The target was a dinitrogenase iron-molybdenum cofactor biosynthesis domain-containing protein from the Terrabacteria group.

Target sequence: MKIAVASEGKYVSGHFGHCEGFTIYQVEDKKIKNEEFKPNPGHKPGYLPVFLKELDVNIVISGGMGATAQEIFNENGIEVVVGAEGLCSDTVEKFIKGELKSTGSVCTEHAHEGHCSE

Starting minibinder sequence: SFFFKNFNFDGLSEEDRDLIADFFYGDAGKADEESVEKVLKLFEKQGLTEKYADLPPRERVRALFKDLAKDYFEFREEFYNR

The two are predicted to dock like this:
Amino acid sequence: MKIAVASEGKYVSGHFGHCEGFTIYQVEDKKIKNEEFKPNPGHKPGYLPVFLKELDVNIVISGGMGATAQEIFNENGIEVVVGAEGLCSDTVEKFIKGELKSTGSVCTEHAHEGHCSE
Amino acid sequence: SFFFKNFNFDGLSEEDRDLIADFFYGDAGKADEESVEKVLKLFEKQGLTEKYADLPPRERVRALFKDLAKDYFEFREEFYNR
């Protein structure tokens, strides 16, 4: 399987659309077999979901991601994990072990017009 | 690919491109109503809001973004699979 991590250097980016790029991990038998960095192609709406889909990415990991982008990734068969931080490789190892869970770091209320806590 | 071909993202200012990207990819859940209306006005200037005019502002932005993404996937699929 392929896991993409939104990256700034060796670290998980908190700014998904504006990250330097994606570190792509090939995982087989619960082990990292390959690691490759792909520069961010640009942050036009729709660009990143297509980019990662065309790379055959199965899972995308980020510090944060907007609800619309998360929905589009899920609709296209890409699992999303948000709330990650620290080294990209450590984050992938935690995911492989089932120790990384997505956090609700983004308010996604579209029908309520309510305020989100800051 | 109506929305993809008709939305001139690259012609926007850097500030407006960042605002739209932040709504789509980033901190859209913390955006205030002023920012939502600004994004809608960017789409309105390009004639792209009529389809969802009956939706509340945040839902309208979300629906427009989903259409943009869907159209771009369709556009890429046509070229990629040839």

All structures were predicted, and every binding outcome was inferred from them rather than measured.

## Trial 1: Positions 18, 26 and 29

The binder changes D18->S, G26->L and G29->F were predicted to impair binding severely relative to the starting design, which remained the baseline. Binder D18 had rested against target H18, while G26, in a loop, had grazed target M65 and G66; G29 had no stable partner. The variant could not be placed reliably on the target. Bulky replacements for glycine may have crowded the loop or restricted its backbone, but their effect could not be separated from the loss of the aspartate.

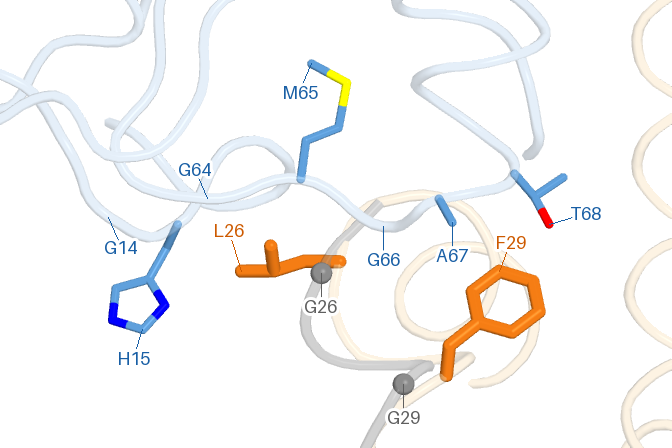
G26->L and G29->F are shown near target H15, M65 and G66, with old side chains in gray, new ones in orange and target residues in blue. In every panel, a dashed line is a polar contact in that particular model; the text follows the consensus of the predictions, so the two can differ.

## Trial 2: Positions 9, 68 and 69

Together, F9->Y, L68->I and A69->S left predicted binding essentially unchanged. The tyrosine kept the phenylalanine's contacts with target K44 and P45 but lost H43. In binder helix 4, I68 lay more fully against target P45 than the leucine had, and S69 met target I72 just as the alanine did. Binder D10 also gained a salt bridge to target K44. These adjustments brought no net advantage, and none was kept.

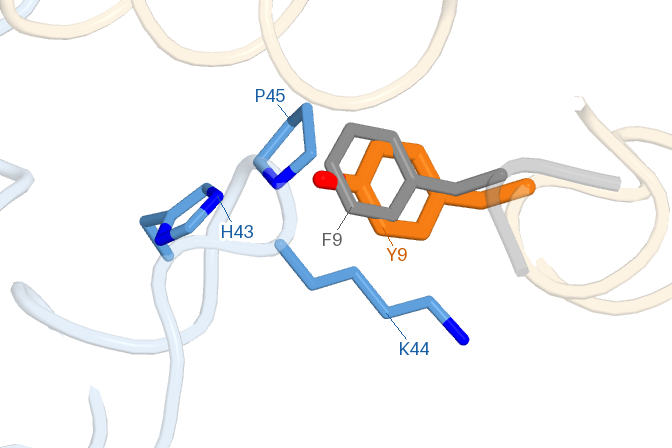
F9->Y is shown beside target H43, K44 and P45.

## Trial 3: Positions 8, 65 and 68

The combination N8->D, F65->L and L68->M was predicted to improve binding and became the baseline. Binder loop position 8 had no lasting target contact before or after. In helix 4, the job of covering target P45 passed from position 65 to position 68: L65 only skimmed the proline that F65 had pressed against, whereas M68 settled onto it where L68 had scarcely reached. Binder K70 also gained packing against target I72 and a salt bridge to E75. A flexible methionine suits a rigid proline ring, and less bulk at 65 may have let the helix seat better, although no change was tested alone.

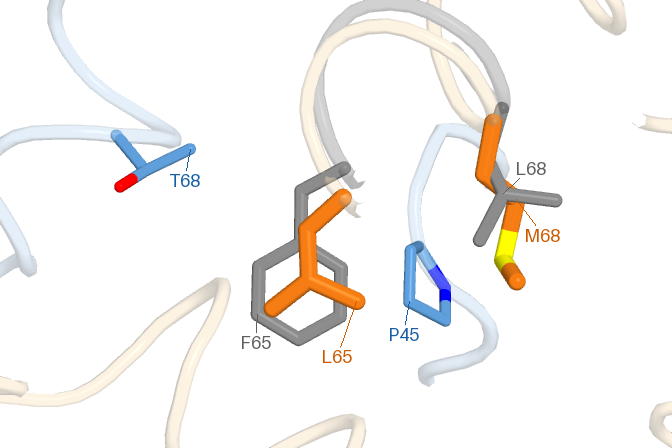
F65->L and L68->M are shown with target P45 and T68.

## Trial 4: Positions 4, 24 and 76

Introducing F4->R, F24->Y and R76->M was predicted to impair binding greatly, and the baseline stood. In binder helix 1, position 4 lost a glancing contact with target K44. In helix 2, F24 had nestled among target P45, T68, A69 and I72; the tyrosine kept these neighbours and added G46, but lacked the backbone hydrogen bond to target A69. In helix 4, M76 lay against target Y47 and V50 but could not reproduce the arginine's salt bridge to E54. Either a hydroxyl in a largely nonpolar site or the missing charge pair could have been costly.

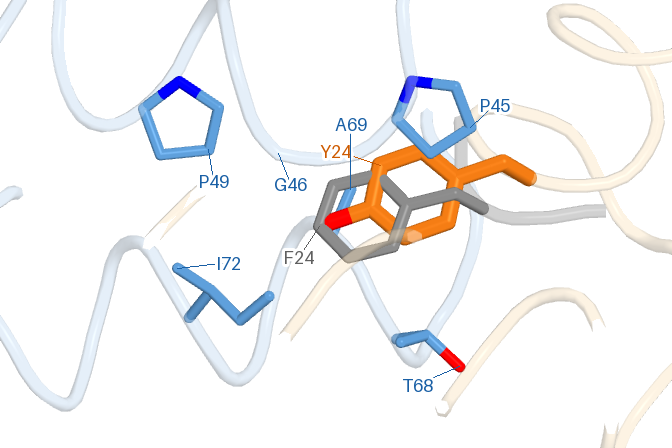
F24->Y is shown among target P45, G46, P49, T68, A69 and I72.

## Trial 5: Positions 25, 62 and 76

Y25->D, R62->H and R76->Y were predicted to impair binding severely and were discarded. Binder Y25 had reached from helix 2 into a pocket lined by target residues including F16, H43, L48 and P49, hydrogen bonding to the backbone of the K44 to L48 stretch. Binder R62 had only brushed target T68, while R76 had paired with target E54. No dependable bound arrangement emerged for the variant. A short, charged aspartate probably could not fill the tyrosine's pocket, though removing R76 may also have contributed.

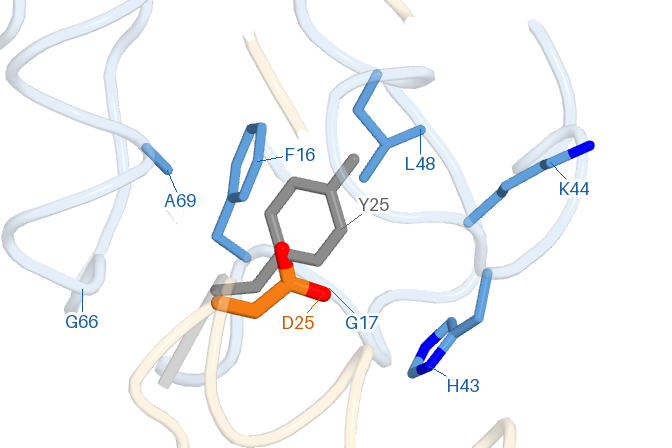
Y25->D is shown with target F16, G17, H43, K44, L48, G66 and A69.

## Trial 6: Position 72

The single change Y72->F was predicted to impair binding, so the tyrosine stayed. Both rings, projecting from binder helix 4, lay against target G46, Y47 and V50. The contacts did not explain the preference for the hydroxyl, which had shown no hydrogen bond to the target.

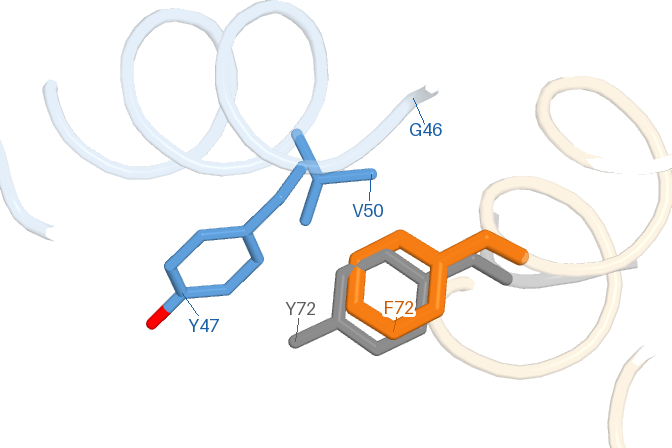
Y72->F is shown against target G46, Y47 and V50.

## Trial 7: Position 70

K70->R was predicted to improve binding and entered the baseline. The arginine, in binder helix 4, preserved the lysine's salt bridge to target E75 but gave up its contact with I72, while binder K66 gained packing against target E71. Arginine spreads its charge over a broad group with several hydrogen bond donors, which may have suited this acidic face of the target helix better.

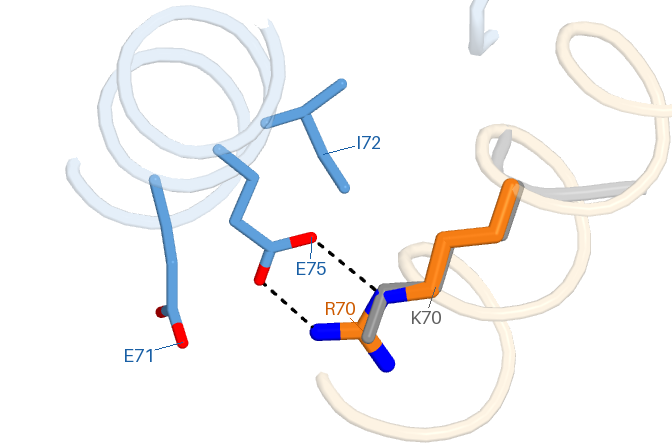
K70->R is shown beside target E71, I72 and E75.

## Trial 8: Positions 32, 72 and 73

With D32->S, Y72->A and F73->M, predicted binding stayed about level, and the baseline was retained. Binder loop position 32 did not engage the target in either form. A72 kept target G46 but lost Y47 and V50, and M73 held the phenylalanine's contacts with target P49, V50, K53 and N76 while losing I72. Meanwhile, binder F79 came to rest on target Y47 and V50. That ring may have compensated by covering the surface the tyrosine had vacated.

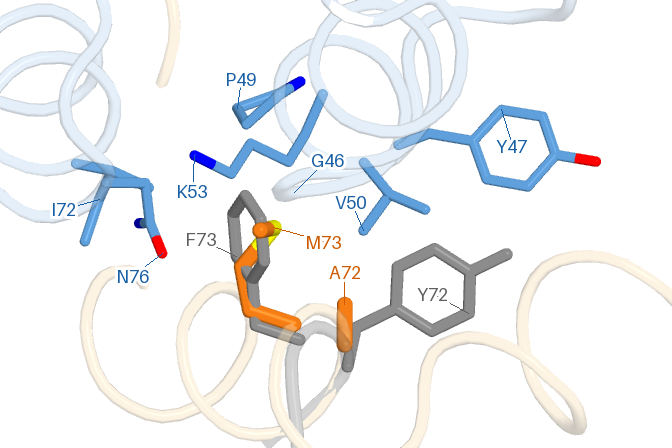
F73->M and Y72->A are shown with target G46, Y47, P49, V50, K53, I72 and N76.

## Trial 9: Positions 9, 22 and 80

The set F9->Y, D22->T and Y80->Q was predicted to improve binding, and all three changes were carried forward. Binder Y9 touched target K44 and P45 as F9 had, and T22 in helix 2 gave up the aspartate's hydrogen bond to target H18. Near the end of helix 4, Q80 hydrogen bonded to target E54, against which Y80 had merely leaned. Binder R70 also picked up target I72. An amide donor is a natural partner for a carboxylate, making Q80 a plausible source of the gain, but this trial did not isolate it.

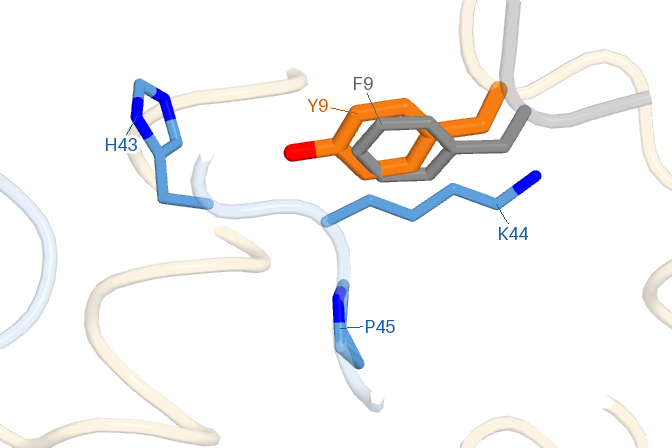
F9->Y is shown next to target H43, K44 and P45.

## Trial 10: Asparagine at 76

On its own, R76->N was predicted to impair binding sharply and was not adopted. The asparagine still touched target V50, but a neutral hydrogen bond replaced the salt bridge to target E54, and binder Q80 lost its own bond to that glutamate. Arginine's charge and reach apparently supplied something a short amide could not.

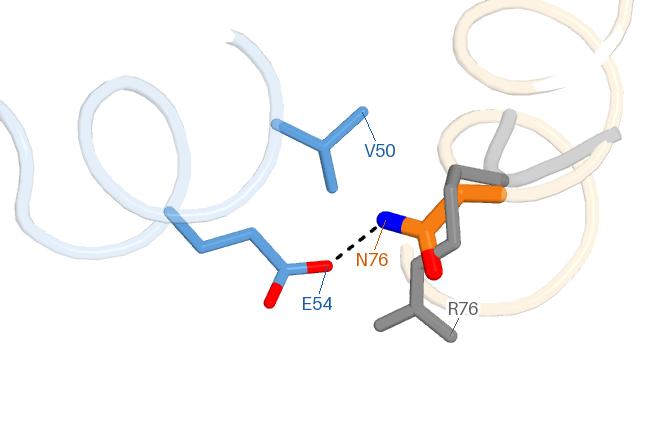
R76->N is shown with target V50 and E54, the old binder laid onto the new pose.

## Trial 11: Positions 24, 25 and 73

F24->A, Y25->D and F73->D were together predicted to impair binding drastically, leaving the baseline in place. Binder Y25 had filled its pocket, while F24 and F73 had both covered target P49 and I72, extending to P45 and V50 respectively. Without these rings, no trustworthy complex was obtained. Small or acidic side chains presumably matched this nonpolar surface poorly, though the cost of each change was unresolved.

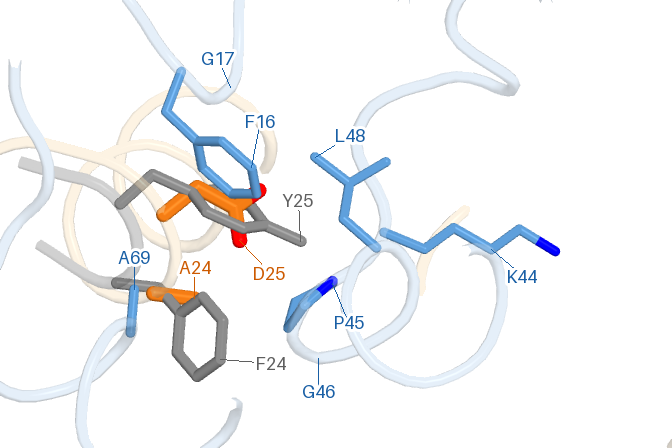
Y25->D and F24->A are shown with target F16, G17, K44, P45, G46, L48 and A69.

## Trial 12: Tyrosine at 65

L65->Y was predicted to impair binding greatly and was set aside. The leucine had lightly touched target P45 and T68, and the tyrosine grazed only T68. The clearer losses lay elsewhere: binder F24 lost its backbone hydrogen bond to target A69, and both F24 and R70 parted from target I72. A large ring at this marginal position seemed to disturb the seating of more central residues.

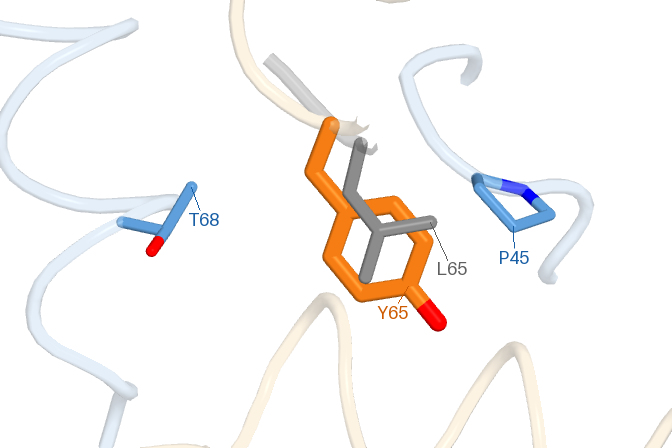
L65->Y is shown near target P45 and T68.

## Trial 13: Alanine at 65

The change L65->A was predicted to impair binding, though less than tyrosine had, and the leucine was kept. The alanine retained a faint contact with target P45 and lost the one with T68. So small a difference explained little, but the leucine's volume may have supported packing within the binder.

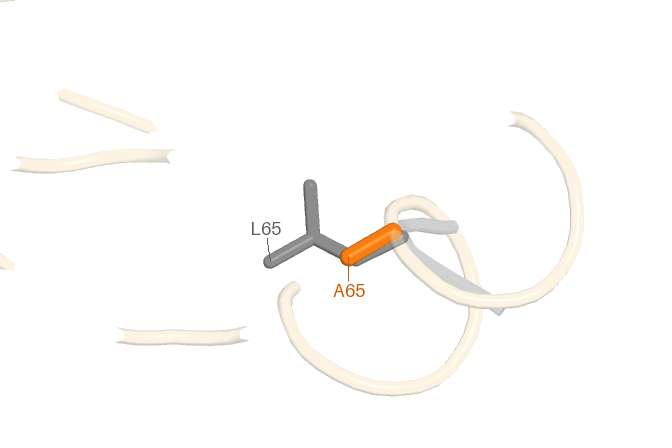
L65->A is shown with the old binder laid onto the new pose and no target residue close enough to draw.

## Trial 14: Positions 18, 27 and 65

Combining D18->G, D27->E and L65->F was predicted to impair binding strongly, so the baseline held. Binder G18 lost the aspartate's slight contacts with target H18 and H43, and loop position 27 remained without a regular partner. F65 only brushed target T68, and binder R70 again lost target I72. The resemblance to L65->Y suggested that aromatic bulk fitted poorly here, although glycine could also have destabilized helix 2.

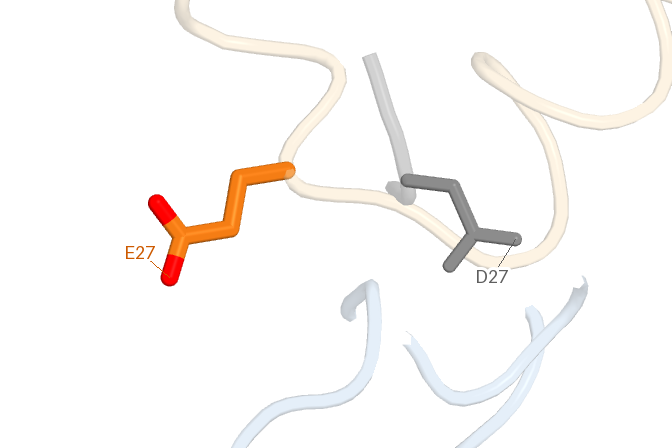
D27->E is shown with the old binder superimposed on the new pose and no target residue near enough to appear.

## Trial 15: Positions 60, 72 and 80

R60->M, Y72->A and Q80->Y were predicted to impair binding severely and were dropped. Binder position 60 had no persistent target contact either way. A72 kept target G46 and Y47 but lost V50, while Y80 lay against target V50 and E54 without the glutamine's hydrogen bond. Binder K66 also lost its packing against target E71. Y72->A had been tolerated in trial 8, so its cost may have depended on context: here binder F79 gained no compensating contacts, and a polar bond to E54 disappeared too.

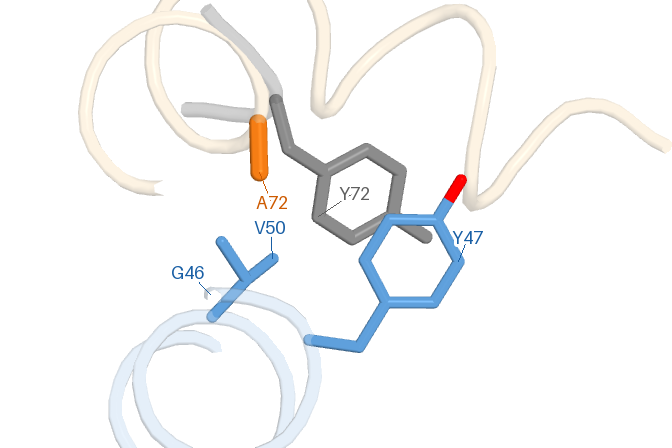
Y72->A is shown beside target G46, Y47 and V50.

## Trial 16: Glutamine at 76

R76->Q was predicted to impair binding greatly, and the arginine remained. The glutamine preserved the contact with target V50 but made no bond to E54. With no losses elsewhere, the missing salt bridge was the likeliest cause.

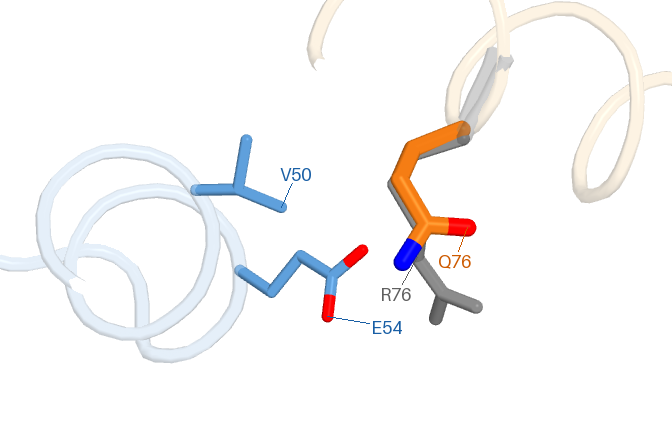
R76->Q is shown with target V50 and E54.

## Trial 17: Histidine at 76

With R76->H, predicted binding was heavily impaired, and the baseline was unchanged. The histidine lay against target V50 and E54 and hydrogen bonded to the glutamate, but the salt bridge was gone. Binder Q80 also lost its bond to E54, and binder Y25 its contact with target P45. Shorter than arginine and usually neutral, histidine reinforced the inference that hydrogen bonding alone was insufficient here.

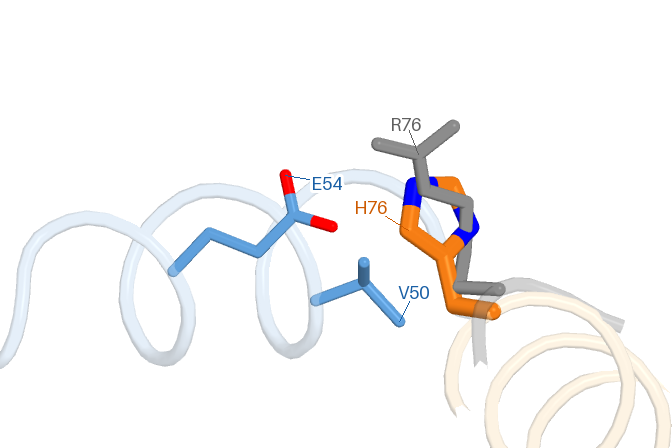
R76->H is shown beside target V50 and E54.

## What the predictions favored

The best design was the baseline established in trial 9, carrying N8->D, F9->Y, D22->T, F65->L, L68->M, K70->R and Y80->Q. It was predicted to bind far better than the starting design, and its interface was modelled with confidence.

Final sequence: SFFFKNFDYDGLSEEDRDLIATFFYGDAGKADEESVEKVLKLFEKQGLTEKYADLPPRERVRALLKDMARDYFEFREEFQNR

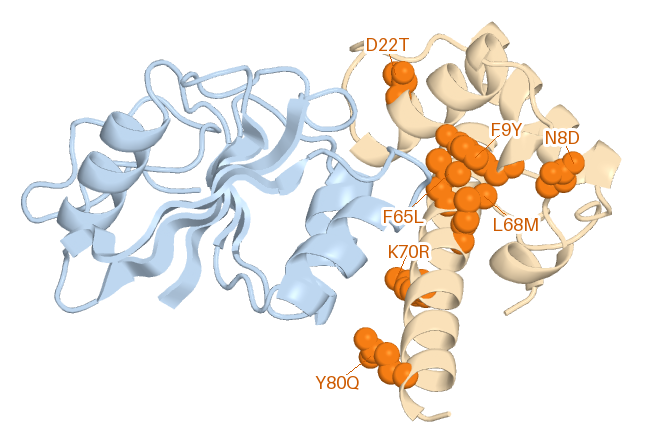
The whole final complex is shown with the target in pale blue, the binder in pale orange and side chains that differ from the start as orange spheres.

The predictions favored an aromatic centre. Binder Y25 filled the pocket between target F16 and the H43 to P49 segment and bonded to its backbone, while F24 spanned target P45 and I72. Binder Y9, I20 and M68 gathered around the same proline, and Y72 and F73 covered the surface around target V50. Tyrosine was preferred to phenylalanine at 72, and methionine at 73 was tolerated in one combination.

Around that centre, they favored long basic side chains facing the target's glutamates: binder K66 and R70 toward E71 and E75, and especially R76 toward E54, with Q80 alongside as a hydrogen bond donor. At binder position 65, a medium aliphatic side chain did better than either alanine or an aromatic ring. The changes to avoid were replacing R76 with an uncharged residue and, on the evidence of combined changes only, altering F24 or Y25 or putting bulk in place of loop glycines G26 and G29.